The target was a CUB domain of the Cubilin homolog from Drosophila melanogaster.

Target sequence: CGSIYNALSGKFTSPYYPASYPPNIECLWLLEASMGNSLSLTLESMDLEKSESCNRDYLEVREESESGQLIGVYCGNEVPGVIHSRGAIWMKFKSDDDNVGEGFMASYNYE

Starting antibody Fv, numbered sequentially along each chain: VH: QVQLVQSGAEVKKPGASVKVSCKAFGYTFTSDAIHWVRQAPGQGLEWVGWIFIINGKTNYAQKFQGRVTMTRDTSISTAYMELSRLRSDDTAVYYCARVDFEIFKIDIWGQGTMVTVSS VL: DIQMTQSPSSVSASVGDRVTIACRASESVFEELNWYQQRPGKAPQLLIYAVSNLQSGVPSRFSGSGSGTDFTLTINSLQPEDFATYYCQQDWGSTVTFGGGTKLEIK

Predicted structure:
Amino acid sequence: CGSIYNALSGKFTSPYYPASYPPNIECLWLLEASMGNSLSLTLESMDLEKSESCNRDYLEVREESESGQLIGVYCGNEVPGVIHSRGAIWMKFKSDDDNVGEGFMASYNYE
Amino acid sequence: QVQLVQSGAEVKKPGASVKVSCKAFGYTFTSDAIHWVRQAPGQGLEWVGWIFIINGKTNYAQKFQGRVTMTRDTSISTAYMELSRLRSDDTAVYYCARVDFEIFKIDIWGQGTMVTVSS
Amino acid sequence: DIQMTQSPSSVSASVGDRVTIACRASESVFEELNWYQQRPGKAPQLLIYAVSNLQSGVPSRFSGSGSGTDFTLTINSLQPEDFATYYCQQDWGSTVTFGGGTKLEIK
Repeated sequence: CGSIYNALSGKFTSPYYPASYPPNIECLWLLEASMGNSLSLTLESMDLEKSESCNRDYLEVREESESGQLIGVYCGNEVPGVIHSRGAIWMKFKSDDDNVGEGFMASYNYE
Repeated sequence: QVQLVQSGAEVKKPGASVKVSCKAFGYTFTSDAIHWVRQAPGQGLEWVGWIFIINGKTNYAQKFQGRVTMTRDTSISTAYMELSRLRSDDTAVYYCARVDFEIFKIDIWGQGTMVTVSS
Repeated sequence: DIQMTQSPSSVSASVGDRVTIACRASESVFEELNWYQQRPGKAPQLLIYAVSNLQSGVPSRFSGSGSGTDFTLTINSLQPEDFATYYCQQDWGSTVTFGGGTKLEIK
């Protein structure tokens, strides 16, 4: 699961949103940006298993790539403010063997 | 060898119930959902619903809400679909299908179970 | 529920022809659109997923395109084994809807 997106805007979800996400998965998204473009990422909804330090079910967001600057790690049901990046956004969703949440929906736009 | 093997054909009278089984082989049964899809003779495909195997959570098409129950028994790697208050337009081949764990799309289908509802 | 409309419902074509099948969603399904092939008497088989990705083992003469509400399956240079029924399928969110199918017959 996951994809590479390069359109001016779009939406995507965890698998089976809003019913429930599967256990033991890792989904990867790369939101590409044309040279010189910035991106915004909005978590429109999120319902992931809450855990201390978000170390069970979580969304991890970074600039550019898996090795890029960490923007944040999120879980639970309180969405962060809009996330901005000067370039591409890399995003990972990971679930453990317990699936108690509905998942998430996200949208992105070129700025 | 990933495969899904379904129970045999059924003939039922209107008002009865039918329960179709779907046994999984060759993969970790608890890793994903099982979908049920039916096809009336000469007609197209119609999604019935899915069951999430690890926790038993279900999601049914609105048309079947209140008449269908999907369950599973993880100890024997088997999913079930039960349809109640049968009527003649429930006559169809009923397929179970699994989702590929890499692409999360239905990729492997059972052989189908013909359910005939006639008086 | 999201309604999926396929056209045409049937098409007659010859080996070597190019065929295009359309699928329209009642609301945006974004890129969550898949295509299945069903030969007579057989279960359906996944052909294309997420609009344009060919499933393993599917010949390159098959292609998919579109986004949002309008999608197309194209078969270039039909072969005898391609005469079957084709279904589009959306899986945006937690529900699934199939199109009505397009039967591809030998002219």

All structures and changes in binding described here were predicted, not measured.

The first step made the heavy-chain substitution D32W, and computed binding went down sharply from the starting design. The aspartate, in CDR-H1, had hydrogen-bonded to target Y16. The variant could not be placed reliably on the target, so a poor fit for the bulky indole was only an inference.

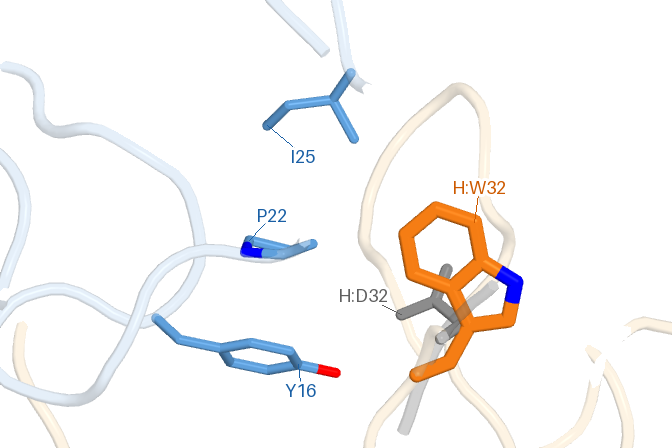
Heavy-chain D32W is shown near target Y16, P22 and I25, with the old side chain gray, the new one orange and target residues blue. Only one of the repeated predictions is pictured each time, with dashes for its possible hydrogen bonds; the text follows the consensus of the predictions, so the two can differ.

Step 2 combined heavy-chain K57R and F104W with light-chain G93A, a set expected to hurt greatly. Heavy-chain K57, in CDR-H2, had hydrogen-bonded to the backbone of target A19, and heavy-chain F104, in CDR-H3, had rested against target C1, P15 and P22. Light-chain G93 had only grazed the target. Every side chain grew, but without a trustworthy model none could be singled out.

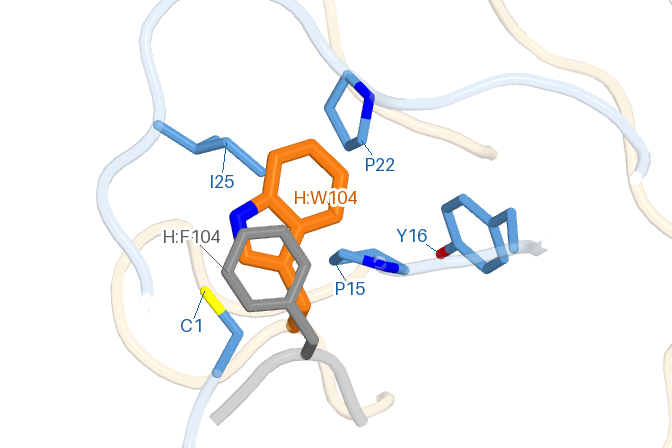
Heavy-chain F104W is shown with target C1, P15, Y16, P22 and I25.

With heavy-chain F52Y and I54K and light-chain W92A, step 3 sent computed binding far down. In CDR-H2, heavy-chain F52 had lain against target Y16, Y21 and P22, and heavy-chain I54 against target P23. Light-chain W92, in CDR-L3, had covered target strand residues K11, F12 and T13. Lost nonpolar surface was a plausible cause, though the new arrangement was uncertain.

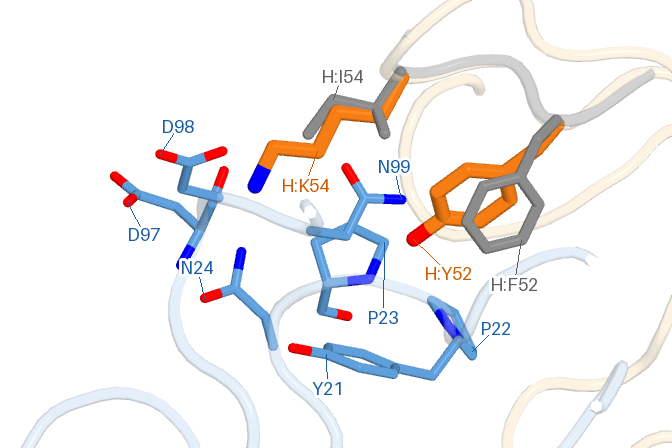
Heavy-chain F52Y and I54K are laid onto the earlier design's pose, near target Y21 to N24 and D97 to N99.

Step 4 joined heavy-chain V99L to light-chain W92F and S94A, and computed binding went down. Heavy-chain V99 had brushed target Y16, while light-chain S94 had packed against that tyrosine and shared a backbone hydrogen bond with target Y17. No dependable structure emerged to show whether these contacts survived, or how the smaller phenylalanine ring met the strand.

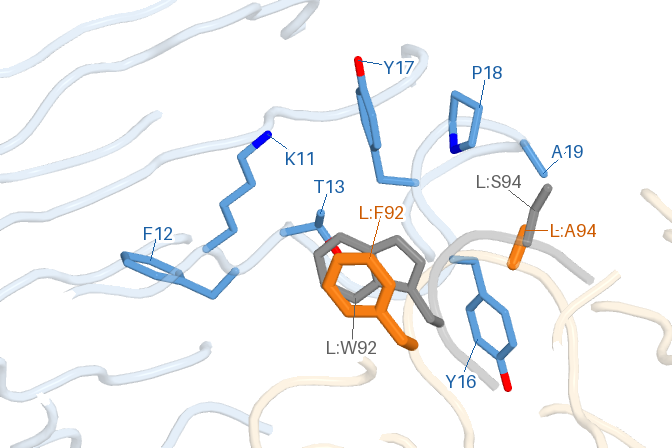
Light-chain S94A and W92F appear with target K11 to T13 and Y16 to A19.

Heavy-chain D32M, in step 5, was expected to hurt badly. Methionine was a poor candidate to keep the aspartate's hydrogen bond to target Y16, and the variant's placement was again unresolved. A flexible nonpolar side chain had fared like a rigid one, suggesting a preference for something small or polar.

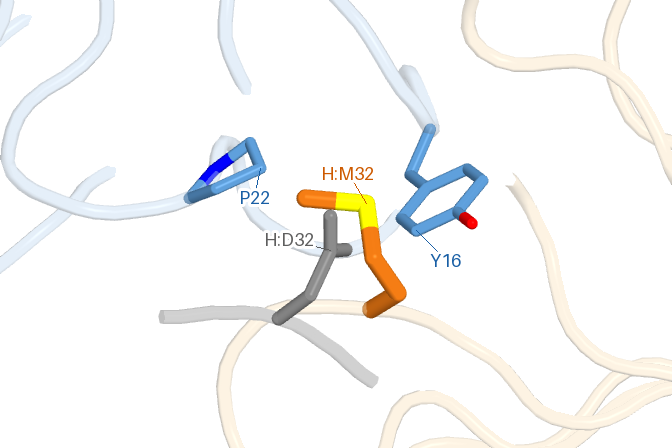
Heavy-chain D32M is drawn beside target Y16 and P22.

Step 6 tried heavy-chain H35V, and computed binding fell steeply, leaving the starting design as the running best. This CDR-H1 histidine had made only marginal contact with target Y16, and the valine variant gave no reliable complex. The contacts did not explain so large a loss.

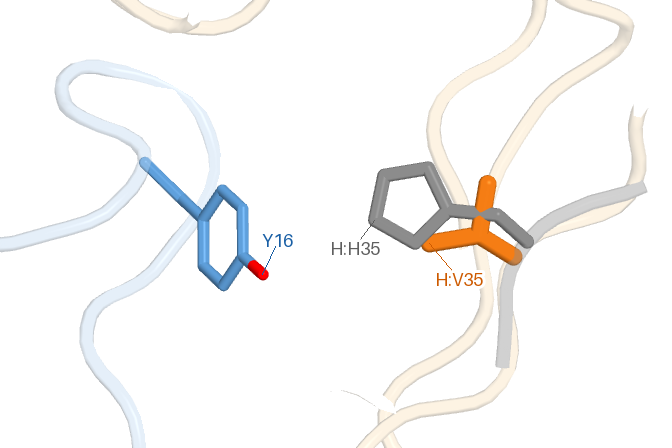
Heavy-chain H35V is drawn beside target Y16.

Step 7 tried light-chain G93L, and computed binding went up sharply, making this the running best. The CDR-L3 glycine had scarcely reached target Y16 and Y17, whereas leucine packed against Y17. The likely gain was nonpolar surface buried against an aromatic ring where the binder had offered no side chain.

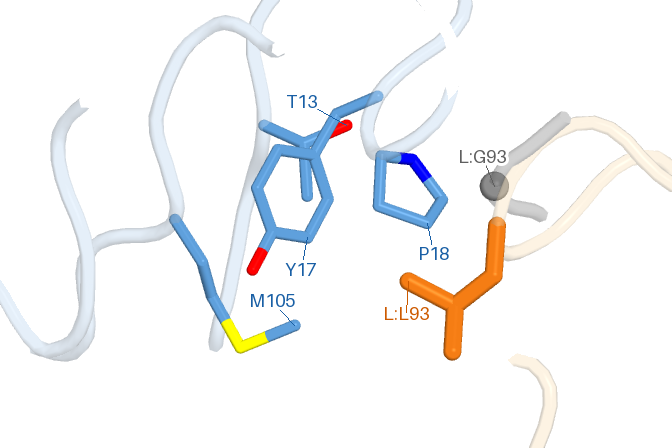
Light-chain G93L is shown with target T13, Y17, P18 and M105.

On that background, step 8 made heavy-chain T30D, which left computed binding about the same and was not kept. The threonine had skimmed target P23, and the aspartate found no lasting partner, as might be expected at the rim of an interface. Heavy-chain F104 lost its contact with target I25 at no evident cost.

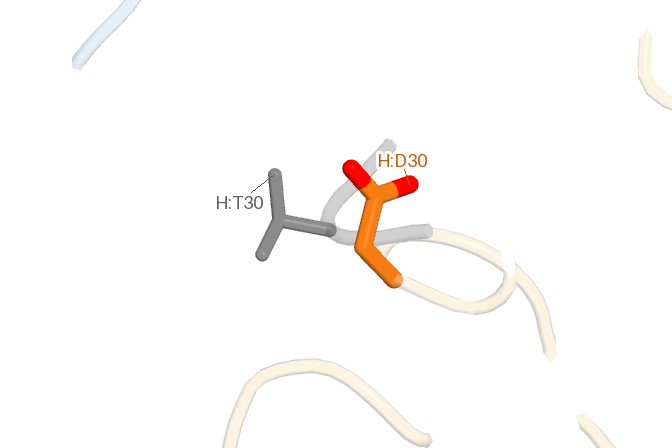
Heavy-chain T30D is shown, with no target residue near enough to draw.

Heavy-chain S31M, in step 9, was expected neither to help nor to hurt, and was also set aside. Methionine settled against target P23, where serine had only brushed P22 and P23, but heavy-chain F104 again parted from target I25. The changes may have cancelled, or both may have mattered little.

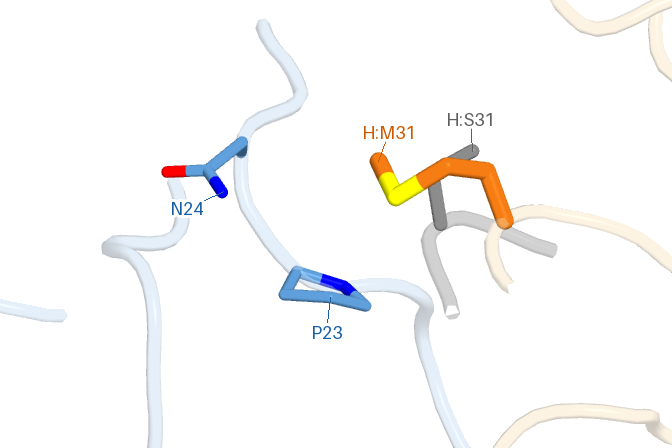
Heavy-chain S31M appears beside target P23 and N24.

Step 10 brought together heavy-chain S31R, F52Y and V99I. Computed binding went up, and all three entered the running best. The arginine only grazed target N24 and I25, and the isoleucine packed against target Y16 as the valine by then had. The tyrosine kept the phenylalanine's contacts with target S20 and P22, but exchanged packing on Y16 and Y21 for a hydrogen bond to the Y21 backbone. Satisfying an exposed loop backbone was a reasonable explanation, though no substitution was isolated. F52Y had also been part of step 3, showing that a losing combination need not rule out each member.

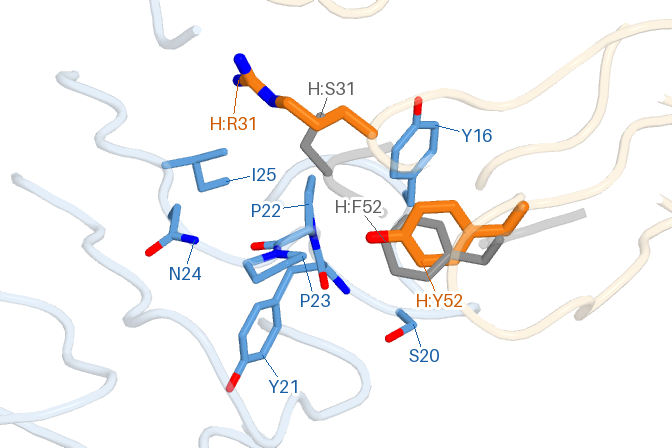
Heavy-chain F52Y and S31R are shown with target Y16 and S20 to I25.

In step 11, heavy-chain I99L drove computed binding far down. Both isomers packed against target Y16 from CDR-H3. Further along that loop, however, heavy-chain E102 lost its backbone hydrogen bond with target C1, and heavy-chain F101 came against target P22. Valine and isoleucine branch next to the backbone and leucine does not, so the substitution may have reshaped the loop.

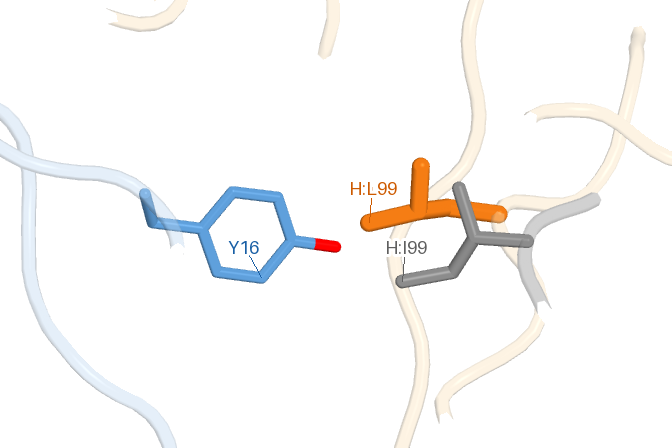
Heavy-chain I99L is drawn beside target Y16.

Step 12, heavy-chain D32I, was expected to hurt. In this background neither residue held a steady contact with the target, and heavy-chain Y52 even gained a hydrogen bond to the backbone of target S20. The contacts therefore did not account for the loss. Taken with steps 1 and 5, it suggested that the aspartate mattered beyond its original hydrogen bond, perhaps by supporting the shape of CDR-H1.

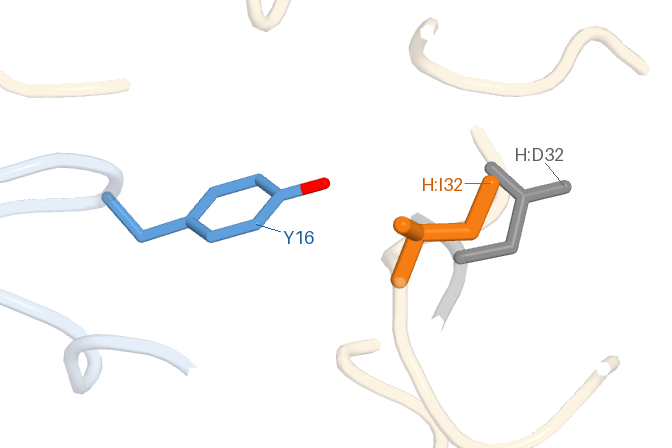
Heavy-chain D32I is drawn beside target Y16.

With heavy-chain K57Q in step 13, computed binding went up, and the variant became the running best. Glutamine still lay against target A19 but gave up the lysine's hydrogen bond to its backbone. Meanwhile, the backbone of heavy-chain R31 bonded to target Y16, and heavy-chain Y52 bonded to the backbone of target S20. The shorter, neutral side chain may have let the heavy-chain loops seat better.

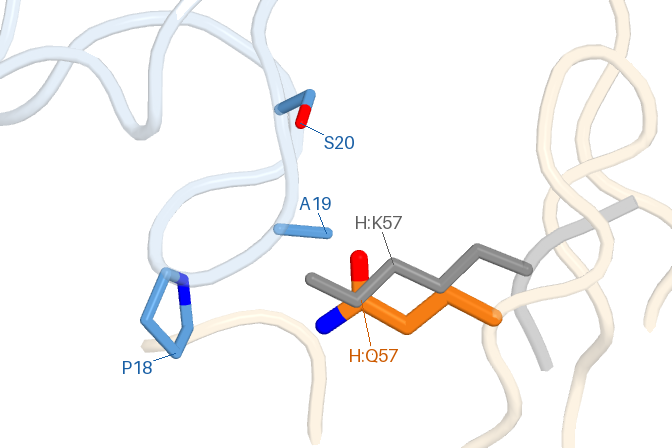
Heavy-chain K57Q appears with target P18, A19 and S20.

Step 14 combined heavy-chain R31S and Q57V with light-chain W92F, and was expected to hurt severely. The serine lost the backbone hydrogen bond to target Y16, the valine hardly reached target A19, and the phenylalanine held target K11 but not F12 or T13. Heavy-chain W50 also slipped off target A19, while heavy-chain I99 and light-chain S94 lost contacts with target Y16. New hydrogen bonds, from heavy-chain D32 to target Y16 and from light-chain E31 to the target backbone at N6 and A7, apparently could not offset such widespread loosening.

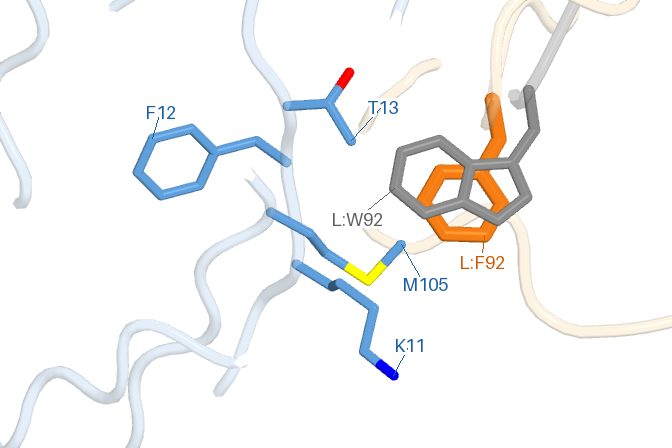
Light-chain W92F is shown with target K11, F12, T13 and M105.

Computed binding held roughly level with heavy-chain N55Y in step 15, so the running best stood. The CDR-H2 asparagine had just reached target S20, whereas tyrosine packed against it and hydrogen-bonded to the backbone of target N99. Heavy-chain Q57 lost its hold on target A19, possibly offsetting those gains.

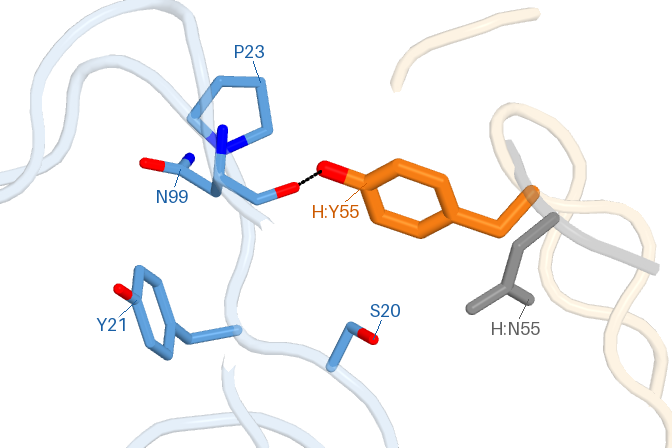
Heavy-chain N55Y appears with target S20, Y21, P23 and N99.

Step 16 made heavy-chain Y52F with light-chain E31T and L93V, and computed binding dropped a long way. Phenylalanine still packed along target S20 to P22 but had no hydroxyl to bond with the backbone. In CDR-L1, threonine scarcely met target Y5, on which the glutamate had rested, and in CDR-L3 valine only skimmed target Y17 and M105, both of which leucine had packed against. Heavy-chain I54 shifted from target P23 to N99, and heavy-chain R31 and light-chain F30 lost contacts with target Y16 and G10, respectively. Each replacement was shorter, so lost reach was a plausible shared cause.

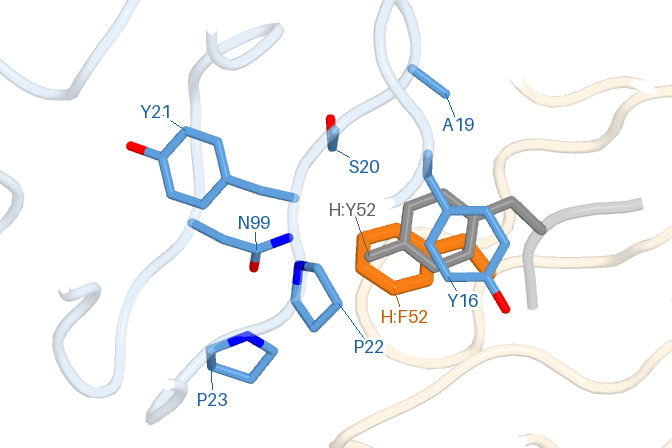
Heavy-chain Y52F is shown with target Y16, A19 to P23 and N99.

Heavy-chain Q57V with light-chain L93G and S94A, in step 17, was expected to hurt greatly. Valine left target A19, and glycine gave up the packing on target Y17 and M105. Alanine kept a backbone hydrogen bond with target Y17 and touched A19, but lost the serine's bond to the Y16 backbone. Target Y16 also lost heavy-chain R31, A33 and I99 as partners, while gaining heavy-chain H35. Step 7 made the missing leucine a likely contributor, though the other substitutions may have added to the loss.

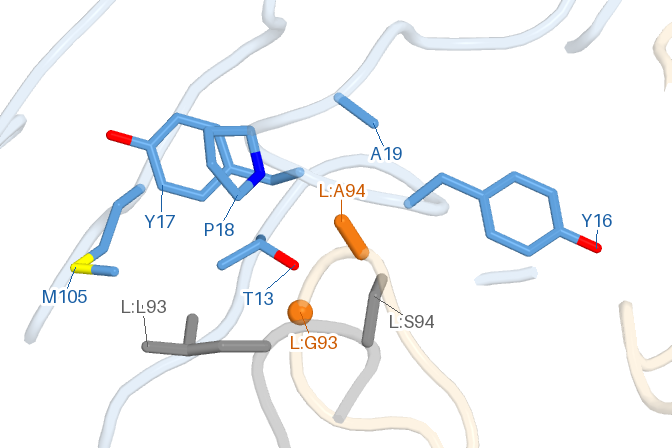
Light-chain S94A and L93G appear with target T13, Y16 to A19 and M105.

The best design overall was the one from step 13, carrying heavy-chain S31R, F52Y, K57Q and V99I and light-chain G93L. Its computed binding was far above that of the start, and its interface was predicted with confidence.

Final sequence: VH: QVQLVQSGAEVKKPGASVKVSCKAFGYTFTRDAIHWVRQAPGQGLEWVGWIYIINGQTNYAQKFQGRVTMTRDTSISTAYMELSRLRSDDTAVYYCARIDFEIFKIDIWGQGTMVTVSS VL: DIQMTQSPSSVSASVGDRVTIACRASESVFEELNWYQQRPGKAPQLLIYAVSNLQSGVPSRFSGSGSGTDFTLTINSLQPEDFATYYCQQDWLSTVTFGGGTKLEIK

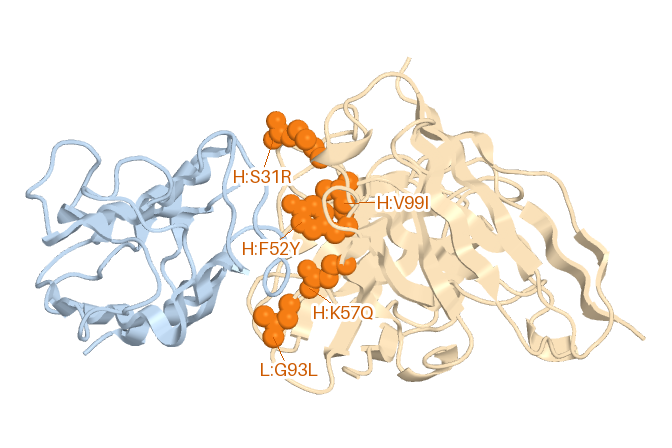
The whole final complex is shown with the target pale blue, the binder pale orange and the side chains that differ from the start as orange spheres.

The predictions favored a binder that enclosed target Y16 with heavy-chain A33, W50, Y52, I99 and F104, and hydrogen-bonded to it through light-chain S94 and the backbone of heavy-chain R31. On the flanks, light-chain W92 spanned target K11 to T13, heavy-chain I54 met target P23, and the heavy-chain E102 backbone paired with target C1. The clearest single preferences were for leucine at light-chain 93, long and nonpolar enough to reach target Y17 and M105, neutral glutamine over lysine at heavy-chain 57, and isoleucine over leucine at heavy-chain 99. Support for tyrosine at heavy-chain 52, tryptophan at light-chain 92 and serine at light-chain 94 came only from combined substitutions.

The predictions argued against larger nonpolar residues in place of heavy-chain D32, valine in place of heavy-chain H35, and combinations that trimmed the CDR-L3 side chains. Extra contacts at the rim, from methionine at heavy-chain 31 or tyrosine at heavy-chain 55, brought no computed gain. What the models favored was snug aromatic and aliphatic packing around target Y16 and Y17, with polar groups placed to meet the backbone of that loop.